# Shaping a minibinder against an Acinetobacter DUF2237 protein

Target, a DUF2237 domain-containing protein from Acinetobacter: MSIHPDPNINRLNVLGEPLSSCCFDPITGYFRNGFCHTATTDLGQHTVCAQMTSEFLNYSQKVGNDLITPFPEAGFPGLKPGDFWCICVTRWVDAYQDGYAPPIKIQACHQAALSYVPLDVLMDYAV

Starting binder, a helical design of 64 residues: QDLDEIFDKSKDKDFKKSKPVFKKIAKSKSIEDMEKLYLKEMSKYGPSDKTHLMLMYLIILKKK

Predicted structure:
């Protein structure tokens, strides 16, 4: 078992195309390789490439997923509005249901996100 | 900084509940054992980027 991408999990986005990178600065992804790749071991399903807004960041902190506070020992710089980040798909869905969903980079959202949220919902937030 | 300080300054209640599990993970003899224990125990908690960050931090320390 490892924390590297599973070679048997496809690398397609929600559109069925090759998965585009999400962001390299700050470097994101469950595997910290700039892509919203996933694996069966990715319990959070970090499959949604979201563009941070101040509204989402504050919401996420209040509901227990603090993306603002730096953790430099783990290579996490803390996020600011405008940053892109691979977030847990269920956290995105919760934000959507509560009215705080951030925009997404649709080409960088892994196809596995569709097990949790319909494509047409994601397309409404595409930037 | 030690694990107690990292967990004690957090405002995230679900993250703080995971402290005993991460203290046990930190004592693992290999990275593979750390990952096994993380997967076994973290299914009990809601998804959080903080718990994944803690695992990565402990793996970095183990590679030292």
């Amino acid at each position: 078992m490892s924390i590297h991408p599973d070679p048997n999990i496809n690398r397609l986005n929600v559109l069925g195309e090759p998965l585009s990178s999400c962001c390299f600065d700050p470097i994101t992804g469950y595997f910290r390789n700039g892509f919203c790749h996933t694996a069966t071991t990715d319990l959070g399903q970090h499959t949604v490439c979201a563009q941070m807004t101040s509204e989402f960041l504050n919401y996420s902190q209040k509901v227990g997923n603090d993306l603002i506070t730096p953790f430099p020992e783990a290579g996490f710089p803390g996020l600011k509005p405008g940053d892109f980040w691979c977030i847990c798909v269920t956290r995105w869905v919760d934000a959507y249901q509560d009215g705080y969903a951030p925009p997404i980079k649709i080409q960088a959202c892994h196809q596995a996100a569709l097990s949790y949220v319909p494509l047409d919902v994601l397309m409404d937030y595409a930037v | 900084q030690d694990l107690d300080e990292i967990f004690d300054k957090s405002k995230d209640k679900d993250f703080k509940k995971s402290k005993p599990v991460f203290k046990k993970i930190a004592k693992s003899k290999s990275i593979e054992d750390m990952e096994k224990l993380y997967l076994k125990e973290m299914s009990k908690y809601g998804p959080s980027d903080k718990t994944h960050l803690m695992l990565m931090y402990l793996i970095i320390l183990k590679k030292k």

The target site includes the N-terminus, loops bearing Tyr30, Thr41 and Leu43, and a stretch from Gly64 to Phe76 that mixes polar and hydrophobic groups. Nearby lie Trp85 and Cys88 in strands and the oppositely charged Arg91 and Asp94 in a helix.

All structures and outcomes here are computed, not measured. Each trial makes swaps in the reference, the best binder so far. At first this is the starting design, which has no reliably placed binding mode.

## Trial 1: p.Asp49Phe

Binder Asp49, in helix 4, has no established partner. The p.Asp49Phe variant is predicted to bind on par with the reference and is not kept. Phe49 rests against target Leu67 and Phe76, but this hydrophobic contact seems insufficient alone.

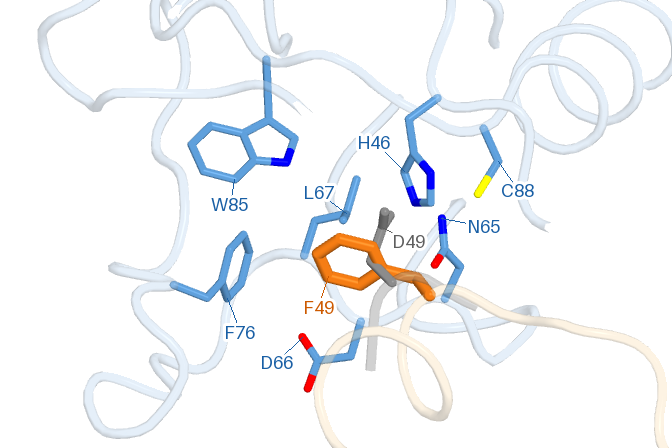
The p.Asp49Phe swap near target Leu67, Phe76 and Trp85, with the old side chain gray, the new one orange and target residues blue. Dashes in these pictures mark polar contacts in a single prediction; some don't hold up in repeat predictions, and the text doesn't count them.

## Trial 2: p.Ser48Lys/p.Asp49Val

Binder Ser48, in a loop, and neighboring Asp49 have no assignable contacts. With lysine and valine introduced, the computed verdict is impaired binding. The variant finds no dependable placement, so contacts cannot explain the loss.

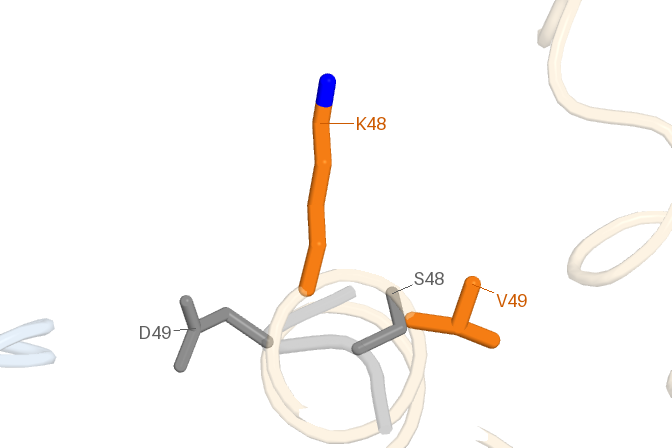
The p.Ser48Lys/p.Asp49Val swaps, old binder laid onto the new pose, with no target residue close enough to draw.

## Trial 3: p.Asp12Asn/p.Leu55Ile

Neither the binder's loop residue Asp12 nor its helix 4 residue Leu55 has a known partner. Modeling suggests that these conservative swaps cost affinity. The binding mode stays unresolved, as does the cause.

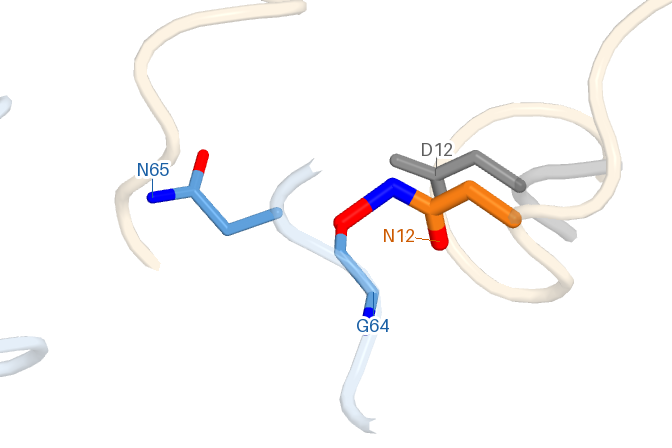
The p.Asp12Asn swap near target Gly64 and Asn65.

## Trial 4: p.Asp8Glu/p.Glu35Phe/p.Lys50Asn/p.His52Lys

These binder positions, in helices 1, 3 and 4, have no defined contacts. The variant is expected to bind more weakly than the reference. No credible interface emerges, and no single swap can be blamed.

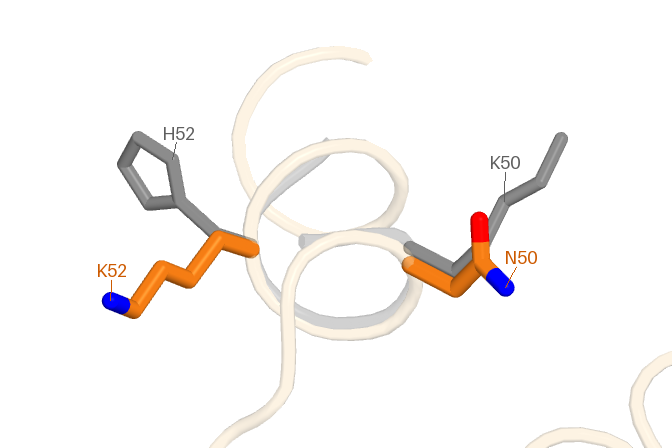
The p.Lys50Asn/p.His52Lys swaps, old binder laid onto the new pose, with no target residue close enough to draw.

## Trial 5: p.Glu35Met/p.Pro47Tyr/p.Asp49Trp/p.Leu53Tyr

Methionine and aromatic rings replace residues without assigned partners in binder helix 3, helix 4 and the loop between them. The predicted verdict is impairment. Placement remains uncertain, so added greasy bulk apparently does not suffice.

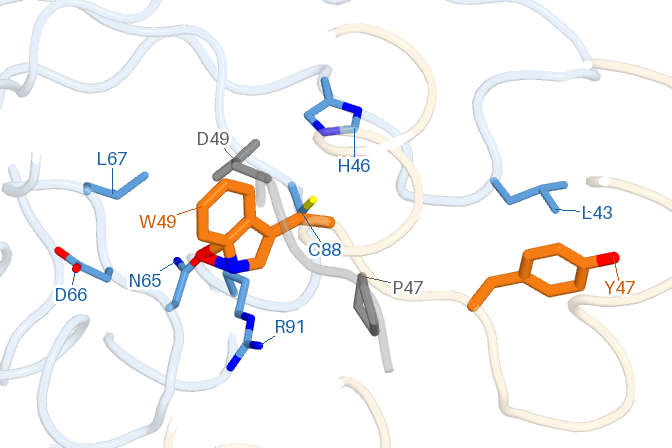
The p.Pro47Tyr/p.Asp49Trp swaps near target Leu43, Leu67 and Arg91.

## Trial 6: p.Leu39Asn/p.Met42Phe/p.Gly46Lys/p.Asp49Phe

Binder Leu39 and Met42 lie in helix 3, Gly46 in the following loop and Asp49 in helix 4, all without established contacts. Modeling suggests a large gain in affinity, and this variant becomes the reference.

Binder Asn39 hydrogen-bonds to the backbone of target Thr41 and touches target Leu43, which Phe42 only grazes. Binder Lys46 lies along target Arg91 and forms a salt bridge with target Asp94. Binder Phe49 nestles among target Leu67, Phe76 and Trp85, its backbone hydrogen-bonded to target Asn65. Since p.Asp49Phe alone made little difference, the gain probably needs some of the other swaps, whose polar contacts may fix the orientation.

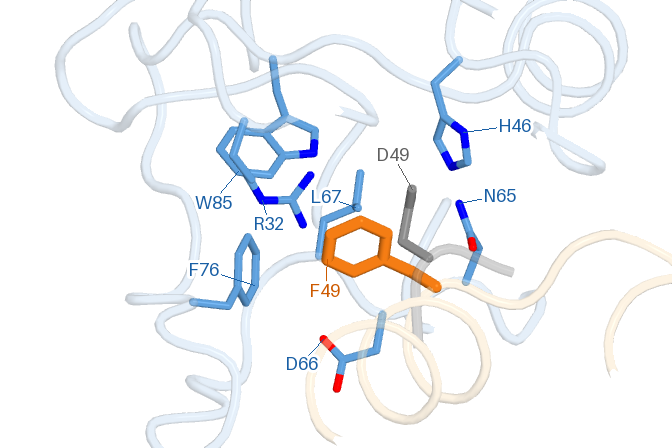
The p.Asp49Phe swap among target Asn65, Leu67, Phe76 and Trp85.

## Trial 7: p.Ile6Val/p.Glu35Arg/p.Ser48Asp/p.Leu53Tyr

Binder Ile6 touches target Glu73, and Glu35 hydrogen-bonds to target Tyr30 and the Ser2 backbone. Binder Ser48 skims target Gly64 and Asn65, while Leu53 sits against target Phe71, Ala74 and Phe76. The variant is predicted to bind far more weakly and loses its defined placement. Arginine cannot accept hydrogen bonds as glutamate does, and tyrosine may crowd the hydrophobic patch, though neither effect is isolated.

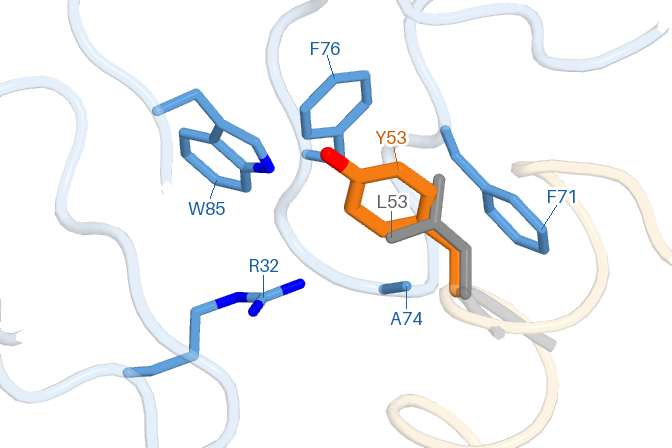
The p.Leu53Tyr swap, laid onto the earlier pose, near target Phe71, Ala74 and Phe76.

## Trial 8: p.Lys50His

Binder Lys50, in helix 4, only brushes target Phe71. With histidine introduced, the computed verdict is improved binding, and the swap is carried forward. His50 lies against target Thr69 and Phe71 and hydrogen-bonds to the Thr69 backbone. A compact ring with polar nitrogens probably suits this loop edge better than a flexible chain.

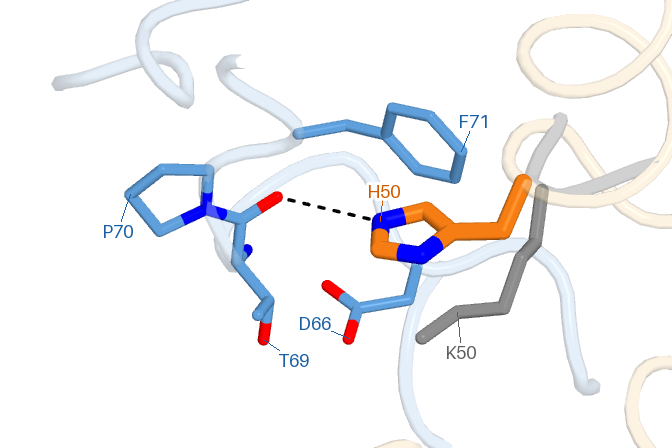
The p.Lys50His swap beside target Thr69, Pro70 and Phe71.

## Trial 9: p.Phe15Met/p.Asn39Ile/p.Pro47Gln/p.His50Tyr

Binder Phe15, in helix 2, touches target Phe71. Binder Asn39, Pro47 and His50 hydrogen-bond with target Thr41, Arg91 and Thr69, respectively. Modeling suggests a steep loss of affinity. Ile39 keeps contact but cannot make the side-chain hydrogen bond, and Tyr50 bonds to the backbone of target Pro70 instead. Binder Lys46 also comes close to the like charge of target Arg91. Any of these may contribute.

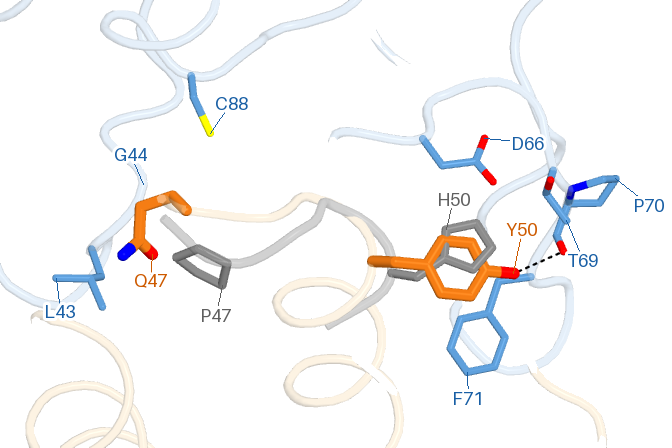
The p.Pro47Gln/p.His50Tyr swaps near target Leu43, Thr69, Pro70 and Phe71.

## Trial 10: p.Glu32Asp/p.Lys63Met

Binder Glu32, in helix 3, has no lasting contact, and Lys63, ending helix 4, leans on target Ile3. Weaker binding is expected for this variant. Asp32 and Met63 merely graze target Met1 and Ile3, and binder Asn39 loses its hydrogen bond, suggesting that peripheral swaps can unsettle the center.

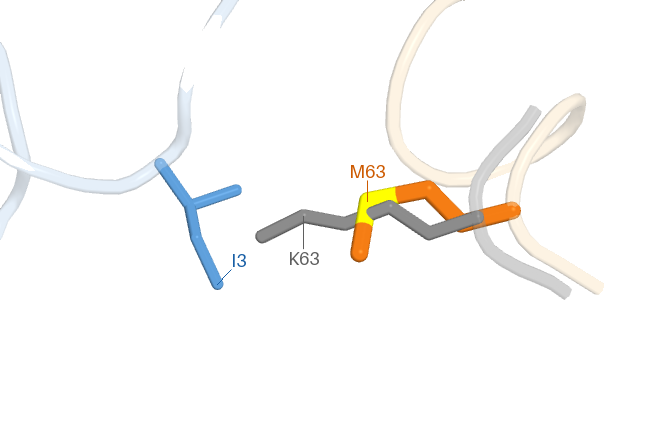
The p.Lys63Met swap beside target Ile3.

## Trial 11: p.Lys9Gln/p.Asp14Phe

Binder Lys9, in helix 1, forms a salt bridge with target Glu73, while Asp14, in helix 2, has no steady partner. The predicted verdict is improvement, and both swaps join the reference. Neither new residue holds onto the target, so contacts do not explain the gain, but the salt bridge appears dispensable.

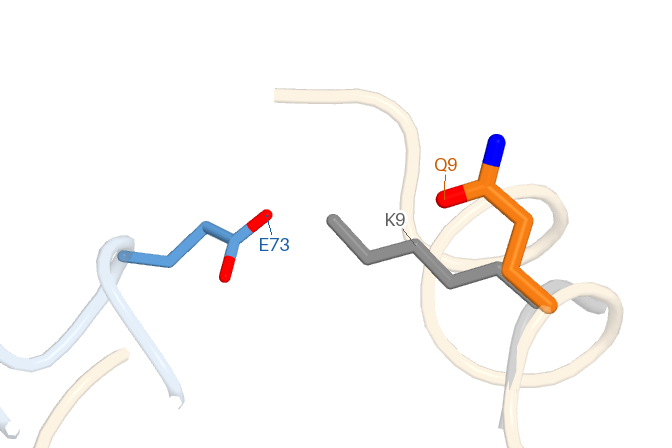
The p.Lys9Gln swap near target Glu73.

## Trial 12: p.Glu5Lys/p.Glu35Leu

Binder Glu5, in helix 1, makes no persistent contact. Binder Glu35 touches target Met1 and hydrogen-bonds to target Tyr30 and Thr41. Modeling suggests that the binder loses affinity. Lys5 finds no partner, and Leu35 keeps only nonpolar contact with target Thr41, making the lost hydrogen bonds the likelier cause.

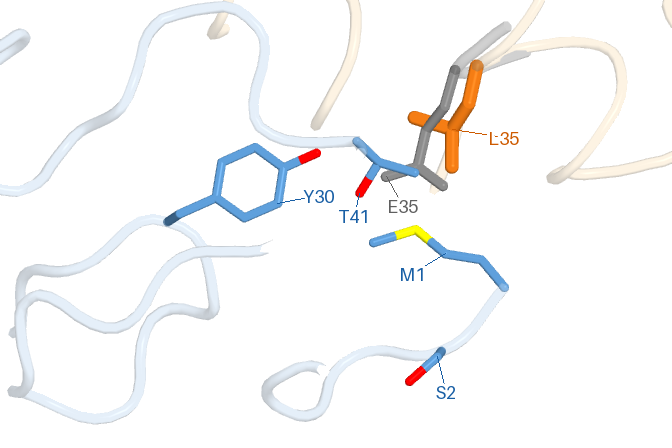
The p.Glu35Leu swap near target Met1, Tyr30 and Thr41.

## Trial 13: p.Ser43Ile/p.Lys46Glu

Binder Ser43, in helix 3, skims target Leu43, and Lys46 pairs with target Asp94. The variant is predicted to bind much more weakly. Ile43 adds little contact, while Glu46 gains a salt bridge with target Arg91 but sits near the like charge of target Asp94. Binder Glu35 also loses its hydrogen bonds, so the new ion pair may come with repulsion and a shifted fit.

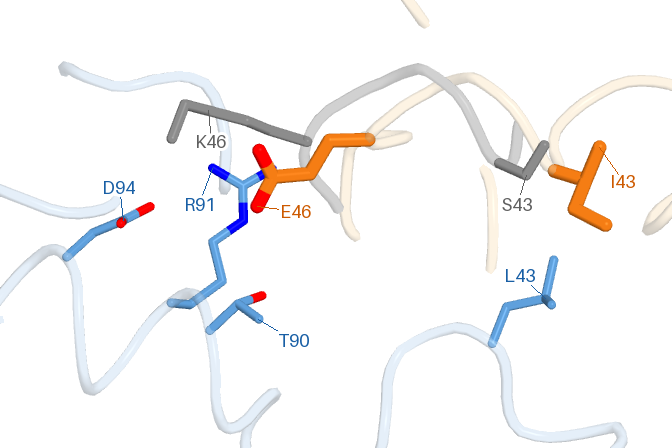
The p.Ser43Ile/p.Lys46Glu swaps near target Leu43, Arg91 and Asp94.

## Trial 14: p.Phe15Tyr/p.Ile31Lys/p.Glu35Asp/p.Phe49Tyr

Binder Phe15 and Ile31 touch target Phe71 and Met1, Glu35 bonds to target Tyr30 and Thr41, and Phe49 occupies the patch by target Trp85. The computed verdict is severe impairment, with no trustworthy placement left. Polar groups at hydrophobic contacts and the shorter reach of aspartate are plausible causes.

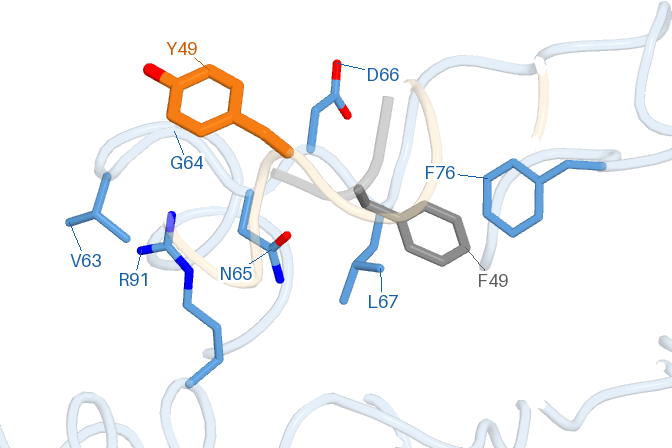
The p.Phe49Tyr swap, laid onto the earlier pose, near target Asn65, Leu67 and Phe76.

## Trial 15: p.Asn39Glu/p.Met56Pro

Binder Asn39 bonds to the backbone of target Thr41, and Met56, in helix 4, rests on target Tyr30. Modeling suggests a large drop in affinity. Glu39 only brushes target Leu43, and binder Glu35 loses its hydrogen bonds. Pro56 still meets target Tyr30 but may distort its own helix.

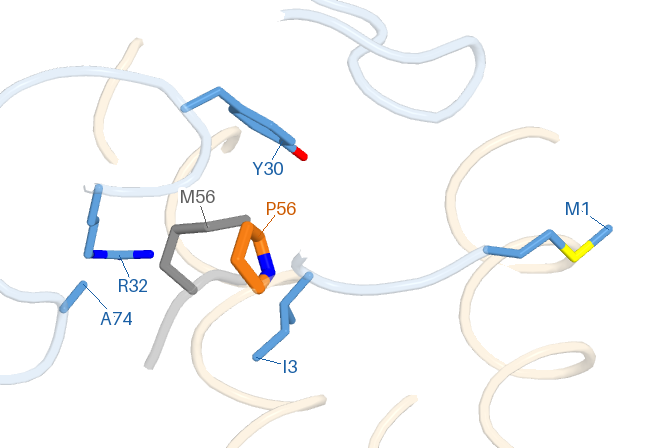
The p.Met56Pro swap near target Tyr30, Arg32 and Ala74.

## Trial 16: p.Asn39Asp/p.Pro47Asn

Binder Asn39 holds the target Thr41 backbone, while Pro47 sits against target Cys88 and Arg91. Far weaker binding is expected. Asp39 touches target Leu43 without the hydrogen bond, Asn47 makes only glancing contacts, and binder Glu35 lets go of target Tyr30 and Thr41. Aspartate lacks asparagine's donor group, and removing proline may loosen the loop.

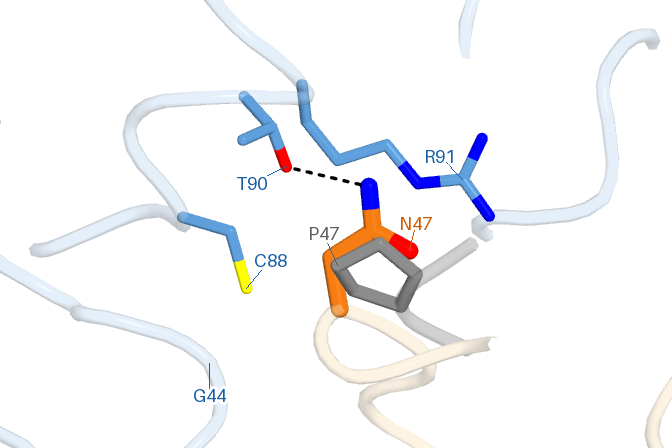
The p.Pro47Asn swap near target Cys88, Thr90 and Arg91.

## Trial 17: p.Glu35Leu

Here binder Glu35, the partner of target Tyr30 and Thr41, changes alone. The predicted verdict is severe impairment. Leu35 touches target Thr41 but makes neither hydrogen bond, and binder Asn39 loses its own. The carboxylate probably organizes this polar part of the interface.

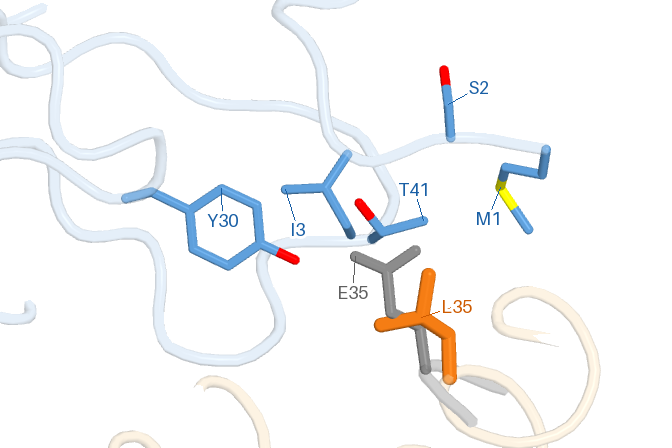
The p.Glu35Leu swap near target Ser2, Tyr30 and Thr41.

## Trial 18: p.Phe49Gln/p.Leu53Glu/p.Ile59Val/p.Lys63His

Along binder helix 4, Phe49 and Leu53 cover the hydrophobic surface around target Phe76, Ile59 touches target Met1, and Lys63 grazes target Ile3. Modeling suggests reduced affinity. Gln49 and Glu53 keep their neighbors, adding a hydrogen bond to target Trp85 and a salt bridge with target Arg32. Val59 retains its contact, while His63 has none. The new bonds may not repay the cost of burying polar groups.

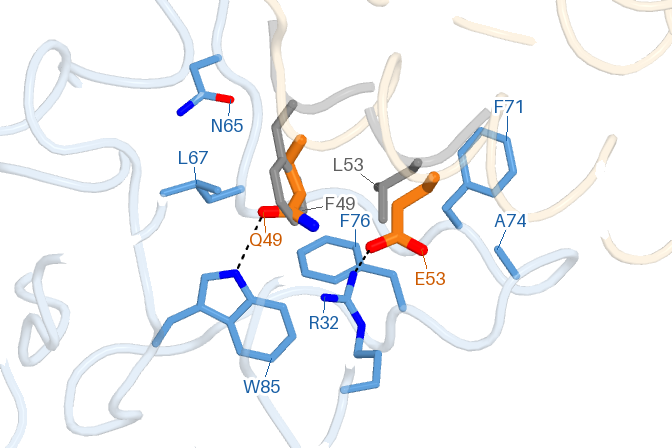
The p.Phe49Gln/p.Leu53Glu swaps among target Arg32, Phe76 and Trp85.

## Trial 19: p.Glu5Lys

Binder Glu5 has no steady contact with the target. The p.Glu5Lys variant is predicted to bind about as well as the reference and is not kept. Lys5 is equally unengaged, which points to p.Glu35Leu as the source of the loss in trial 12.

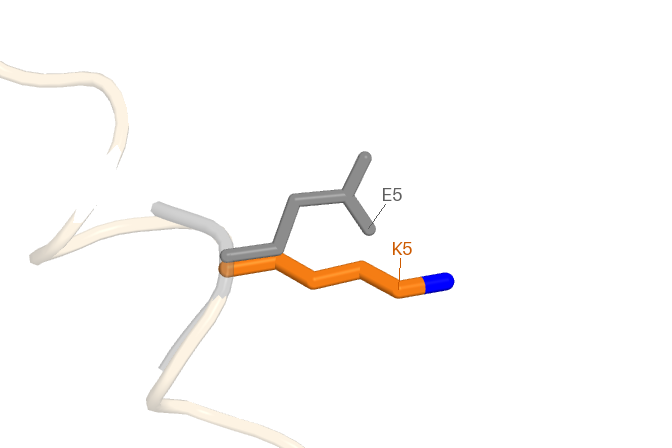
The p.Glu5Lys swap, with no target residue close enough to draw.

## What the target asks of a binder

The best design comes from trial 11 and carries p.Lys9Gln/p.Asp14Phe/p.Leu39Asn/p.Met42Phe/p.Gly46Lys/p.Asp49Phe/p.Lys50His. It has a confidently modeled interface and is predicted to bind far better than the start.

Final binder: QDLDEIFDQSKDKFFKKSKPVFKKIAKSKSIEDMEKLYNKEFSKYKPSFHTHLMLMYLIILKKK

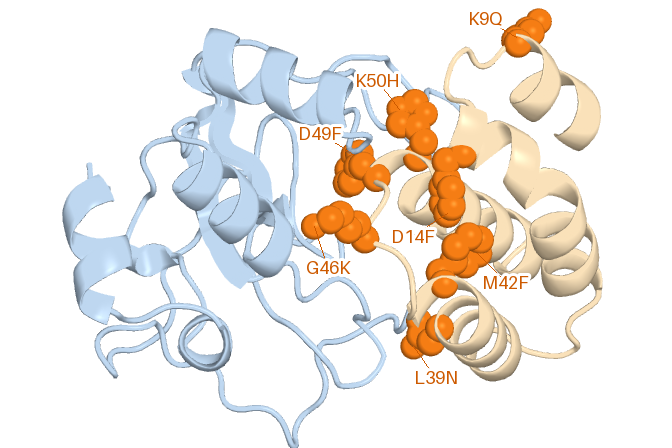
The final complex, target pale blue and binder pale orange, with side chains that differ from the start as orange spheres.

The predictions favor a largely hydrophobic helix 4, with binder Phe49 against target Leu67, Phe76 and Trp85, and Leu53 against target Phe71, Ala74 and Phe76. Binder Met56, Ile59 and Ile60 extend this face, while Ile6 and Phe15 help enclose target Phe71.

Around it, they favor precisely placed polar groups: binder Glu35 for target Tyr30 and Thr41, Asn39 for the Thr41 backbone, His50 for the Thr69 backbone, and Lys46 for Asp94, with binder Pro47 resting on target Cys88 and Arg91. Single swaps support Glu35 and His50, whereas the other preferences are inferred from contacts and combined swaps.

The predictions disfavor leucine at binder position 35 and, less certainly, replacing Asn39, an acid at 46, polar residues at 49 and 53, and proline within helix 4. An added salt bridge or hydrogen bond does not by itself ensure stronger predicted binding.